Scientist: The target is the self-protective colicin-like immunity protein from Actinomycetes.

Target sequence: MTGPGLDEIEAWFDAVLSGRVTRDEADRWAMRWLRDDSAGLVELDAEQLWALDLLGGIDLPDGSGAGFLHSEEQVREWRDEVRVRRRQSA

Starting nanobody, numbered sequentially: EVQLVESGGGLVQPGGSLTLSCAASGFISGNPKNAWYRQAPGKKRELVAAIIGDTRTYYMDSVKGRFTISRDNAKNSVYLQMNSLRAEDTAVYYCARADLDYNYEWSWGQGTLVTVSS

Structure prediction before any mutation:
């Protein structure tokens, strides 16, 4: 079984930035793939692991009880990095 | 429900080392996120280090190269090795965990005090 391509992962970043999904939803989606990879049910390459790990930490709290550790600007920078790598592997 | 117990805090001299431990019990999923936070007196709680999935680690800038987070999945335990401790590392340290199968809410330990003083 193969995991999501960088195009699908990029779309999840876009959905977070646009408000179509919550950070919790994106985190759950990414963490299920990471869990399945650890269990040997899915085989992820280094780029997929890198990108999914970013989503898997997107909901980390900043500790104040009201916000997230990673700003919207940081999330946008990650989305842009995924986009660059996707285009280089095309 | 997941329960988290921190240990290993104490009084240490500047330049010293401590290892913090966080043992998880209760219902545990196979792919958690684990983190260490700290809160100094009068300050907001801040992320120190996180381990996500099997391989990804994150560290705040001021602790990079001095602190190491690790996880032992067989023991359901997470560790924070703290080296070259400084007075500004004085804080209550909390472990935190989010599990995929437990509504993915963050669970927190009660905290363990680290005091770095001469």
């Amino acid at each position: 079984m193969t995991g999501p391509g960088l195009d699908e992962i990029e779309a999840w970043f876009d959905a977070v930035l646009s408000g179509r999904v919550t950070r919790d939803e994106a985190d759950r989606w990414a963490m299920r793939w990471l869990r399945d990879d650890s269990a040997g049910l899915v085989e992820l390459d280094a780029e997929q692991l890198w990108a999914l790990d970013l989503l898997g930490g997107i909901d980390l709290p900043d500790g104040s009880g009201a916000g997230f550790l990673h700003s919207e600007e940081q999330v946008r920078e990650w989305r842009d990095e995924v986009r660059v790598r996707r285009r280089q592997s095309a | 429900e997941v329960q988290l117990v921190e240990s290993g805090g104490g009084l240490v001299q500047p330049g010293g080392s401590l290892t913090l431990s966080c043992a998880a019990s209760g219902f545990i999923s196979g792919n958690p996120k684990n983190a260490w936070y700290r809160q100094a007196p009068g300050k907001k709680r801040e992320l120190v280090a996180a381990i996500i999935g099997d391989t990804r680690t994150y560290y705040m800038d001021s602790v990079k190269g001095r602190f190491t987070i690790s996880r032992d999945n067989a023991k359901n335990s997470v560790y924070l090795q703290m080296n070259s401790l400084r007075a500004e590392d004085t804080a209550v340290y909390y472990c935190a965990r989010a599990d995929l199968d437990y509504n993915y809410e963050w669970s927190w330990g009660q905290g363990t005090l680290v005091t770095v003083s001469s």

Colleague: All structures and binding effects here are computed, and would take experiments to confirm.

Scientist: What would you expect from the binder mutation D101Q, in CDR3?

Colleague: Expect much stronger binding, probably. Asp101 forms a salt bridge with target Arg35, whereas Gln101 has no lasting contact. However, the binder's Asn103 backbone gains a hydrogen bond to target Arg28, and framework Tyr37 and Lys44 meet target Gly63 and Ser64, so the binder may settle better overall. This becomes the working design.

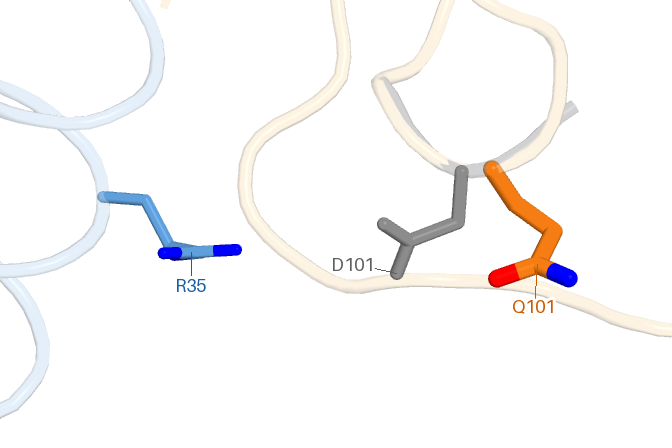
D101Q near target Arg35, with the old side chain gray, the new one orange and target residues blue. These views use one predicted model apiece and draw its polar contacts as dashes; a bond that most other predictions lack is treated as absent in the text.

Scientist: Rank Y104I, also in CDR3, against the working design.

Colleague: The working design is predicted to bind far more strongly. Tyr104 lies against target Arg28 and Met31; isoleucine meets Asp24 instead. Binder Lys33 also loses its hold on target Met31 and Gly56, suggesting that the disturbance spreads.

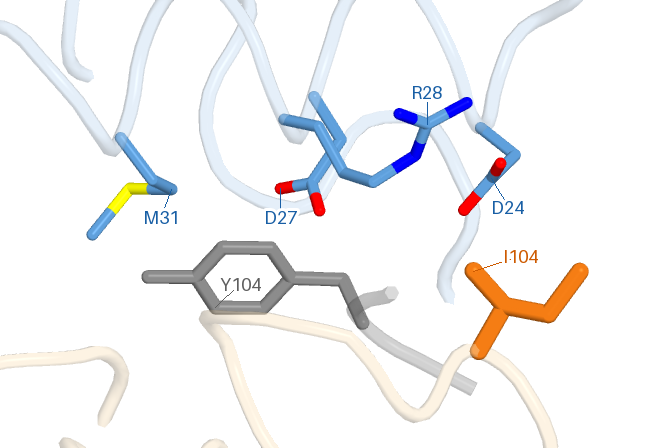
Y104I with target Asp24, Asp27, Arg28 and Met31.

Scientist: Should I52L, in CDR2, be avoided?

Colleague: Yes, predicted binding drops. Ile52 touches target Met31 and Gly56, while leucine shifts to Gly57. The two are similarly hydrophobic, so where the side chain branches probably matters.

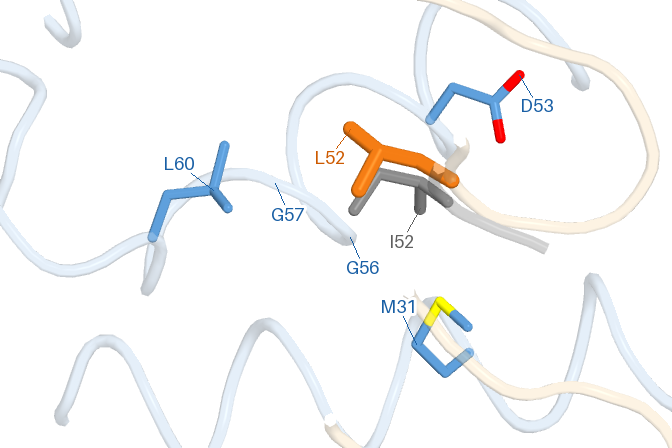
I52L with target Met31, Gly56 and Gly57.

Scientist: Does Y104R favour binding or disfavour it?

Colleague: It strongly disfavours it in the predictions. Tyrosine's packing against target Arg28 and Met31 shrinks to a glancing contact with Arg28. A flexible, positive side chain seems a poor substitute for a ring beside another arginine.

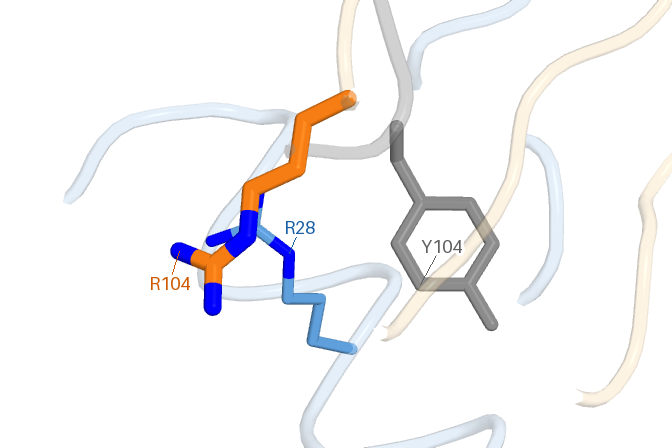
Y104R near target Arg28, with the old binder laid onto the new pose.

Scientist: Is R56Y, in CDR2, likely to gain or lose affinity?

Colleague: It is predicted to gain. Arg56 forms a salt bridge with target Asp53. Tyrosine gives that up but rests against the target's Asp53, Gly57, Leu60 and Trp78 and hydrogen-bonds to His70. That broader fit may outweigh the charge pair. The working design now carries R56Y/D101Q.

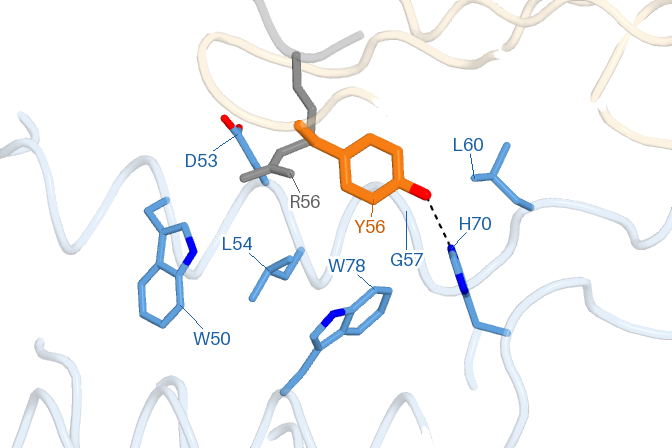
R56Y with target Asp53, Gly57, Leu60, His70 and Trp78.

Scientist: Will the target be bound less tightly after T55S, next door?

Colleague: Yes, less tightly, as modelled. Serine preserves threonine's hydrogen bonds to target Asp53 and its contact with Trp50, but binder Ile52 leaves target Leu60. Threonine's methyl group may help shape the loop.

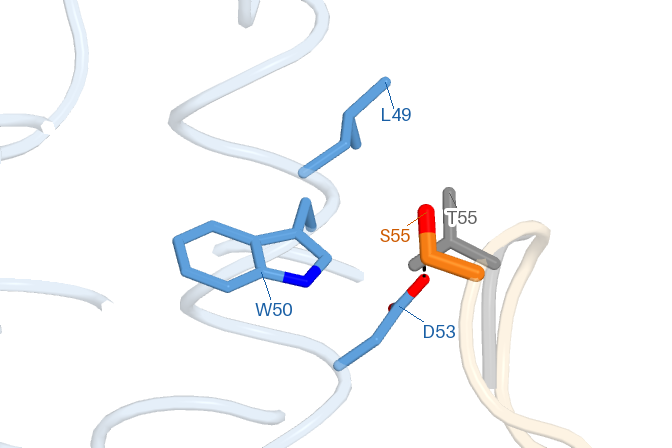
T55S with target Leu49, Trp50 and Asp53.

Scientist: What would you expect if the next step were Y104D?

Colleague: Expect weaker binding. Tyrosine's contact with target Met31 gives way to one with Arg28, and the new carboxylate sits near the target's Asp27 and Asp59, which probably repel it. Binder Trp106 also loses its hydrogen bond to Asp59.

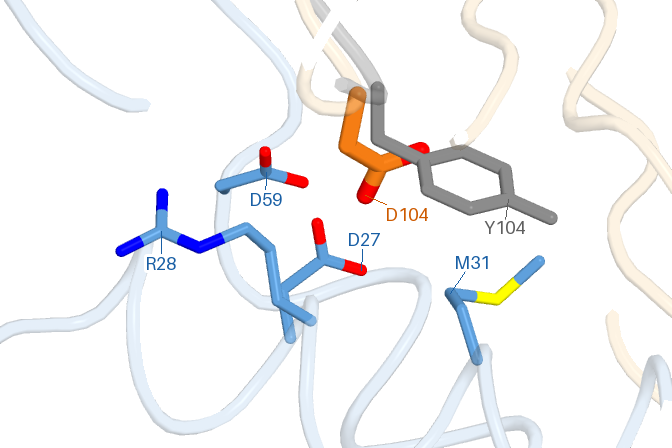
Y104D with target Asp27, Arg28, Met31 and Asp59.

Scientist: Which binds more strongly, the CDR3 variant N103G or the working design?

Colleague: The working design, by prediction. Asn103 leans on target Arg28 and hydrogen-bonds to it through the backbone, while glycine hardly reaches it. The bond from binder Trp106 to target Asp59 goes too, perhaps because the loop loosens.

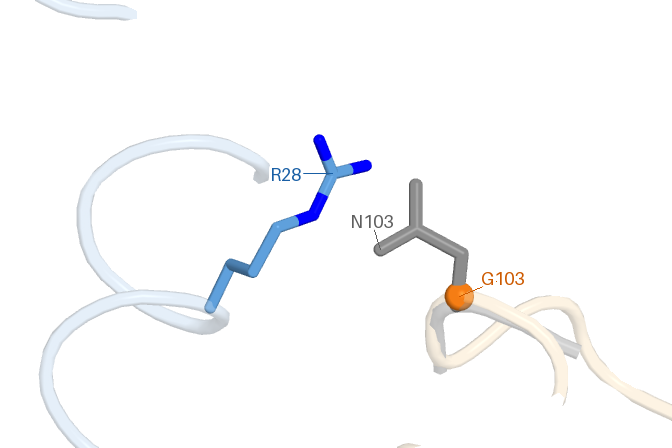
N103G beside target Arg28.

Scientist: Should I52H be avoided?

Colleague: Yes, computed binding falls. Ile52 now sits against target Gly56 and Leu60. Histidine loses Leu60 but hydrogen-bonds to the target backbone at Asp53 and Gly57. Those polar bonds apparently cannot replace isoleucine's fit.

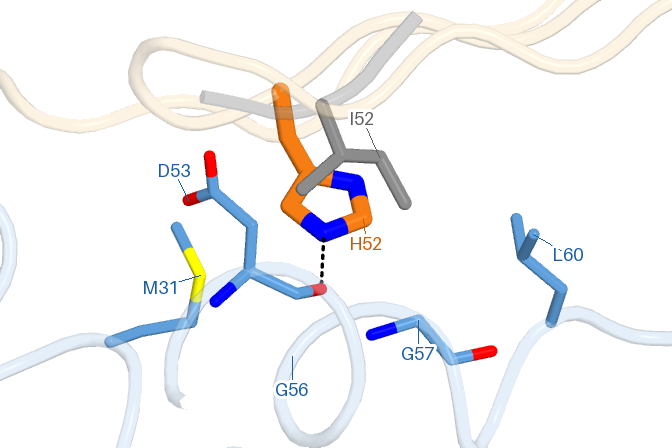
I52H with target Asp53, Gly56, Gly57 and Leu60.

Scientist: Does G53H, in CDR2, favour binding or disfavour it?

Colleague: Disfavours it, the predictions say. Binder Gly53 only grazes target Asp53; histidine hydrogen-bonds to it and reaches target Leu34. But binder Thr55 comes away from target Trp50, so accommodating the ring may cost more than it brings.

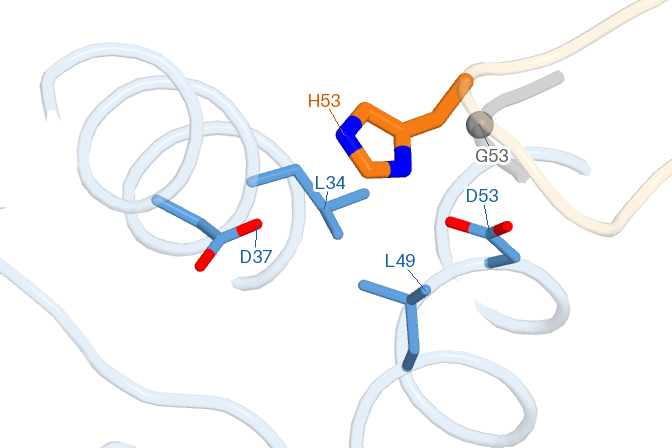
G53H with target Leu34, Asp37, Leu49 and Asp53.

Scientist: Assess whether T55I is likely to gain or lose affinity.

Colleague: A loss is expected. Isoleucine keeps the backbone hydrogen bond to target Asp53, lacks the hydroxyl for the side-chain bond, and trades target Trp50 for Leu49. Taken with serine, this suggests that both threonine's hydroxyl and its shape count.

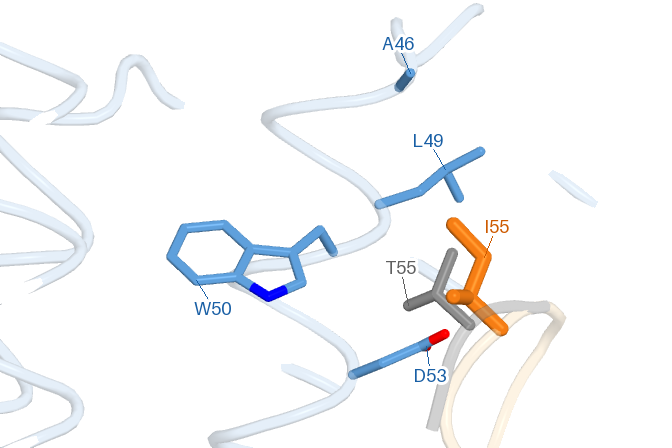
T55I with target Leu49, Trp50 and Asp53.

Scientist: Will the target be held less tightly after N31G, in CDR1?

Colleague: Yes, that is the prediction. Binder Asn31 nestles against target Leu34 and hydrogen-bonds to its backbone and to Ser38. Glycine, with no side chain to offer, keeps none of this.

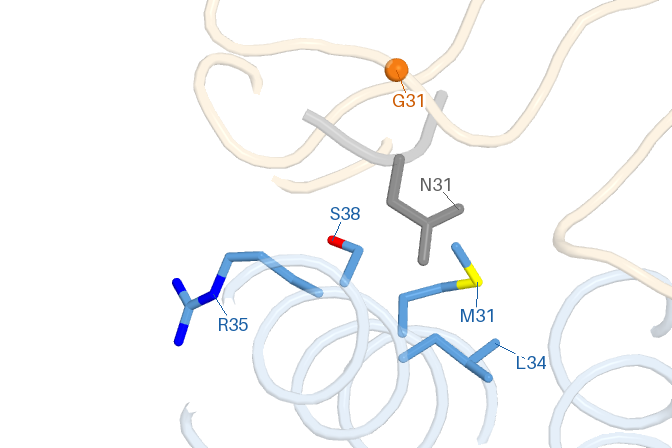
N31G with target Met31, Leu34, Arg35 and Ser38.

Scientist: What would you expect from W106V, in CDR3?

Colleague: Expect much weaker binding. Trp106 hydrogen-bonds to target Asp59 and covers Leu60 and Pro61 in the same loop. Valine, short and without a side-chain donor, makes no stable contact, and binder Tyr37 stops packing against Pro61 as well.

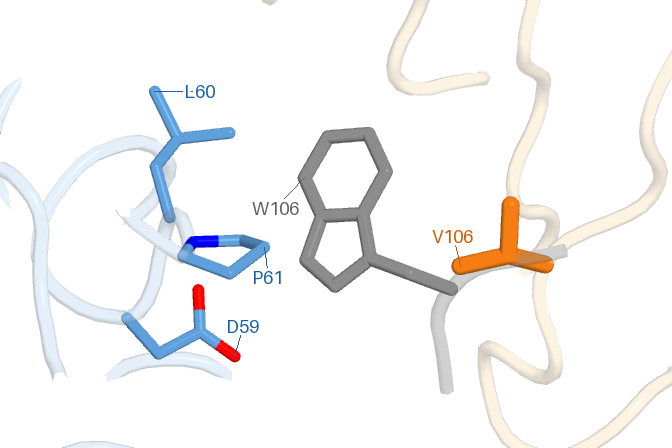
W106V with target Asp59, Leu60 and Pro61.

Scientist: How does Y56T rank against the working design?

Colleague: The working design is modelled as stronger. Threonine touches and hydrogen-bonds to target Asp53, but seems too short for tyrosine's other target partners, Gly57, Leu60, His70 and Trp78.

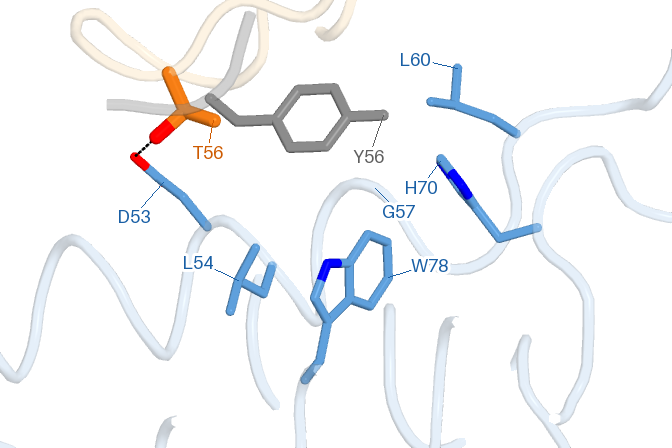
Y56T with target Asp53, Gly57, Leu60, His70 and Trp78.

Scientist: Should Y56F be avoided?

Colleague: Yes, predicted binding drops sharply. Without the hydroxyl there is no hydrogen bond to target His70, and the ring leaves Gly57, Leu60 and Trp78 to lie against the target's Leu49 and Asp53. The hydroxyl may help position the ring.

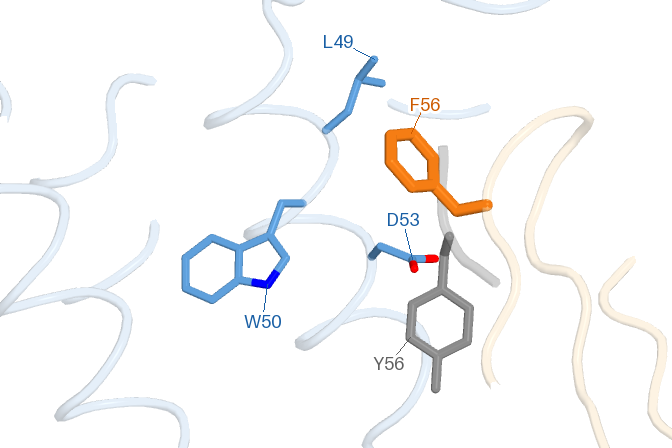
Y56F with target Leu49, Trp50 and Asp53, the old binder laid onto the new pose.

Scientist: Does N103W favour binding or disfavour it?

Colleague: It is computed to disfavour it heavily. Tryptophan retains asparagine's packing and backbone bond with target Arg28, although binder Trp106 loses its bond to target Asp59. The contacts don't explain so large a drop.

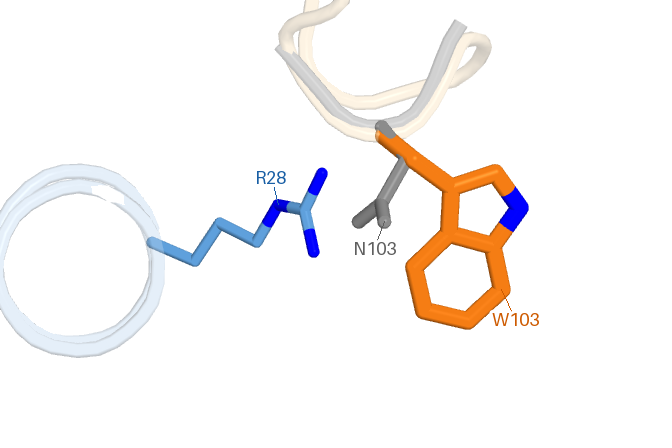
N103W beside target Arg28.

Scientist: Is N103S likely to gain or lose affinity?

Colleague: Likely to lose, by prediction. Serine only brushes target Arg28, without asparagine's backbone bond. As with glycine and tryptophan, binder Trp106 loses its bond to target Asp59, hinting that asparagine supports the arrangement of CDR3.

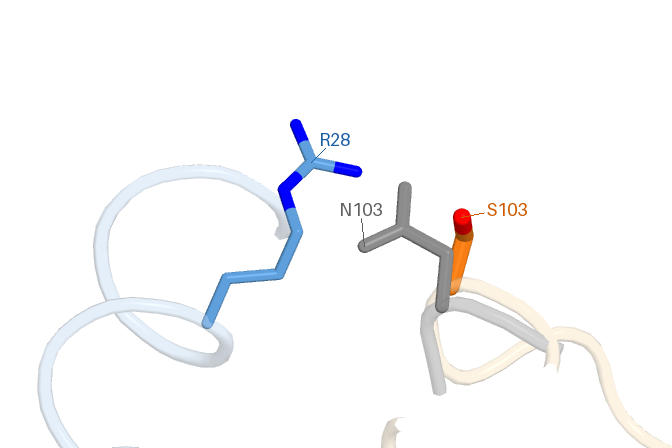
N103S beside target Arg28.

Scientist: Will the target be bound less tightly after Y104F?

Colleague: Yes, less tightly in the model. Phenylalanine keeps tyrosine's contact with target Met31 and adds Arg28, yet the bond between binder Trp106 and target Asp59 disappears. Tyrosine's hydroxyl has no clear target partner, so its role may be indirect.

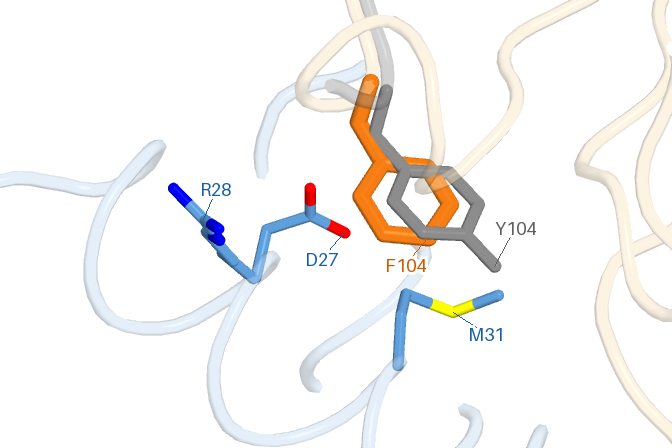
Y104F with target Asp27, Arg28 and Met31.

Scientist: What would you expect from G53S?

Colleague: Expect stronger binding, probably. Where glycine scarcely meets target Asp53, serine hydrogen-bonds to it through both backbone and side chain, and touches target Leu34. Binder Asn31 moves from Leu34 to the target's Met31 and Arg35. Serine may be small enough to fit where histidine struggles, and it joins the working design.

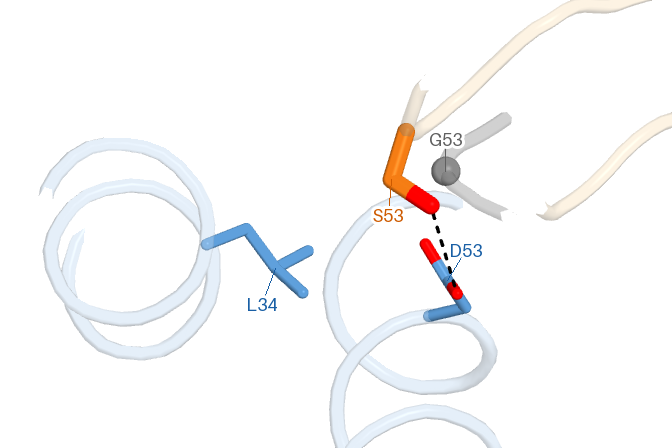
G53S with target Leu34 and Asp53.

Scientist: Which design ranks highest overall?

Colleague: G53S/R56Y/D101Q, predicted to bind far better than the start, with a confidently modelled interface: EVQLVESGGGLVQPGGSLTLSCAASGFISGNPKNAWYRQAPGKKRELVAAIISDTYTYYMDSVKGRFTISRDNAKNSVYLQMNSLRAEDTAVYYCARADLQYNYEWSWGQGTLVTVSS

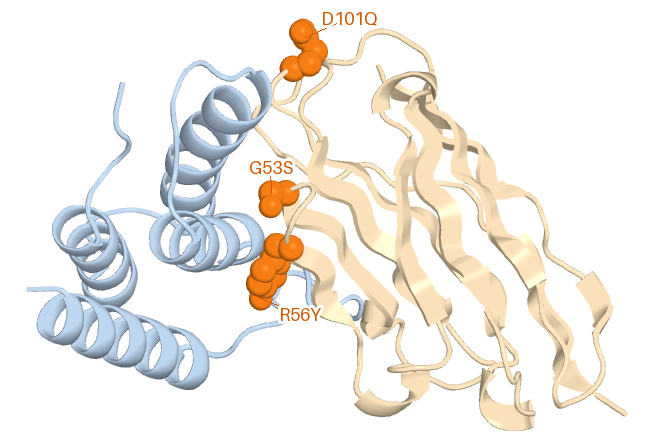
The final complex, with the target pale blue, the binder pale orange and the G53S/R56Y/D101Q side chains as orange spheres.

Scientist: So what does this target want from a binder?

Colleague: The predictions favour aromatic residues against the target's loop around Pro61, supplied by binder Trp106, Tyr37 and Trp108, and a positive charge, Lys33, paired with target Asp27 and Asp59. Along the target helix from Arg28 to Arg35, they favour the binder's Asn31, Asn103 and Tyr104, with neutral glutamine over aspartate at 101. Around target Asp53, they prefer a CDR2 with branched, hydrophobic Ile52, small hydroxyl-bearing Ser53 and Thr55, and Tyr56. The reasons for those last two are less certain, since in the final complex Thr55 shows no steady contact and Tyr56 touches only target Asp53 and Leu54.

They argue against shrinking binder positions 31 or 106, placing charge at 104, putting histidine at 52 or 53, making 103 smaller or bulkier, and removing the hydroxyl from Tyr56 or Tyr104. An extra hydrogen bond or salt bridge is no guarantee of better predicted binding, so judge each mutation by what happens to its neighbours too.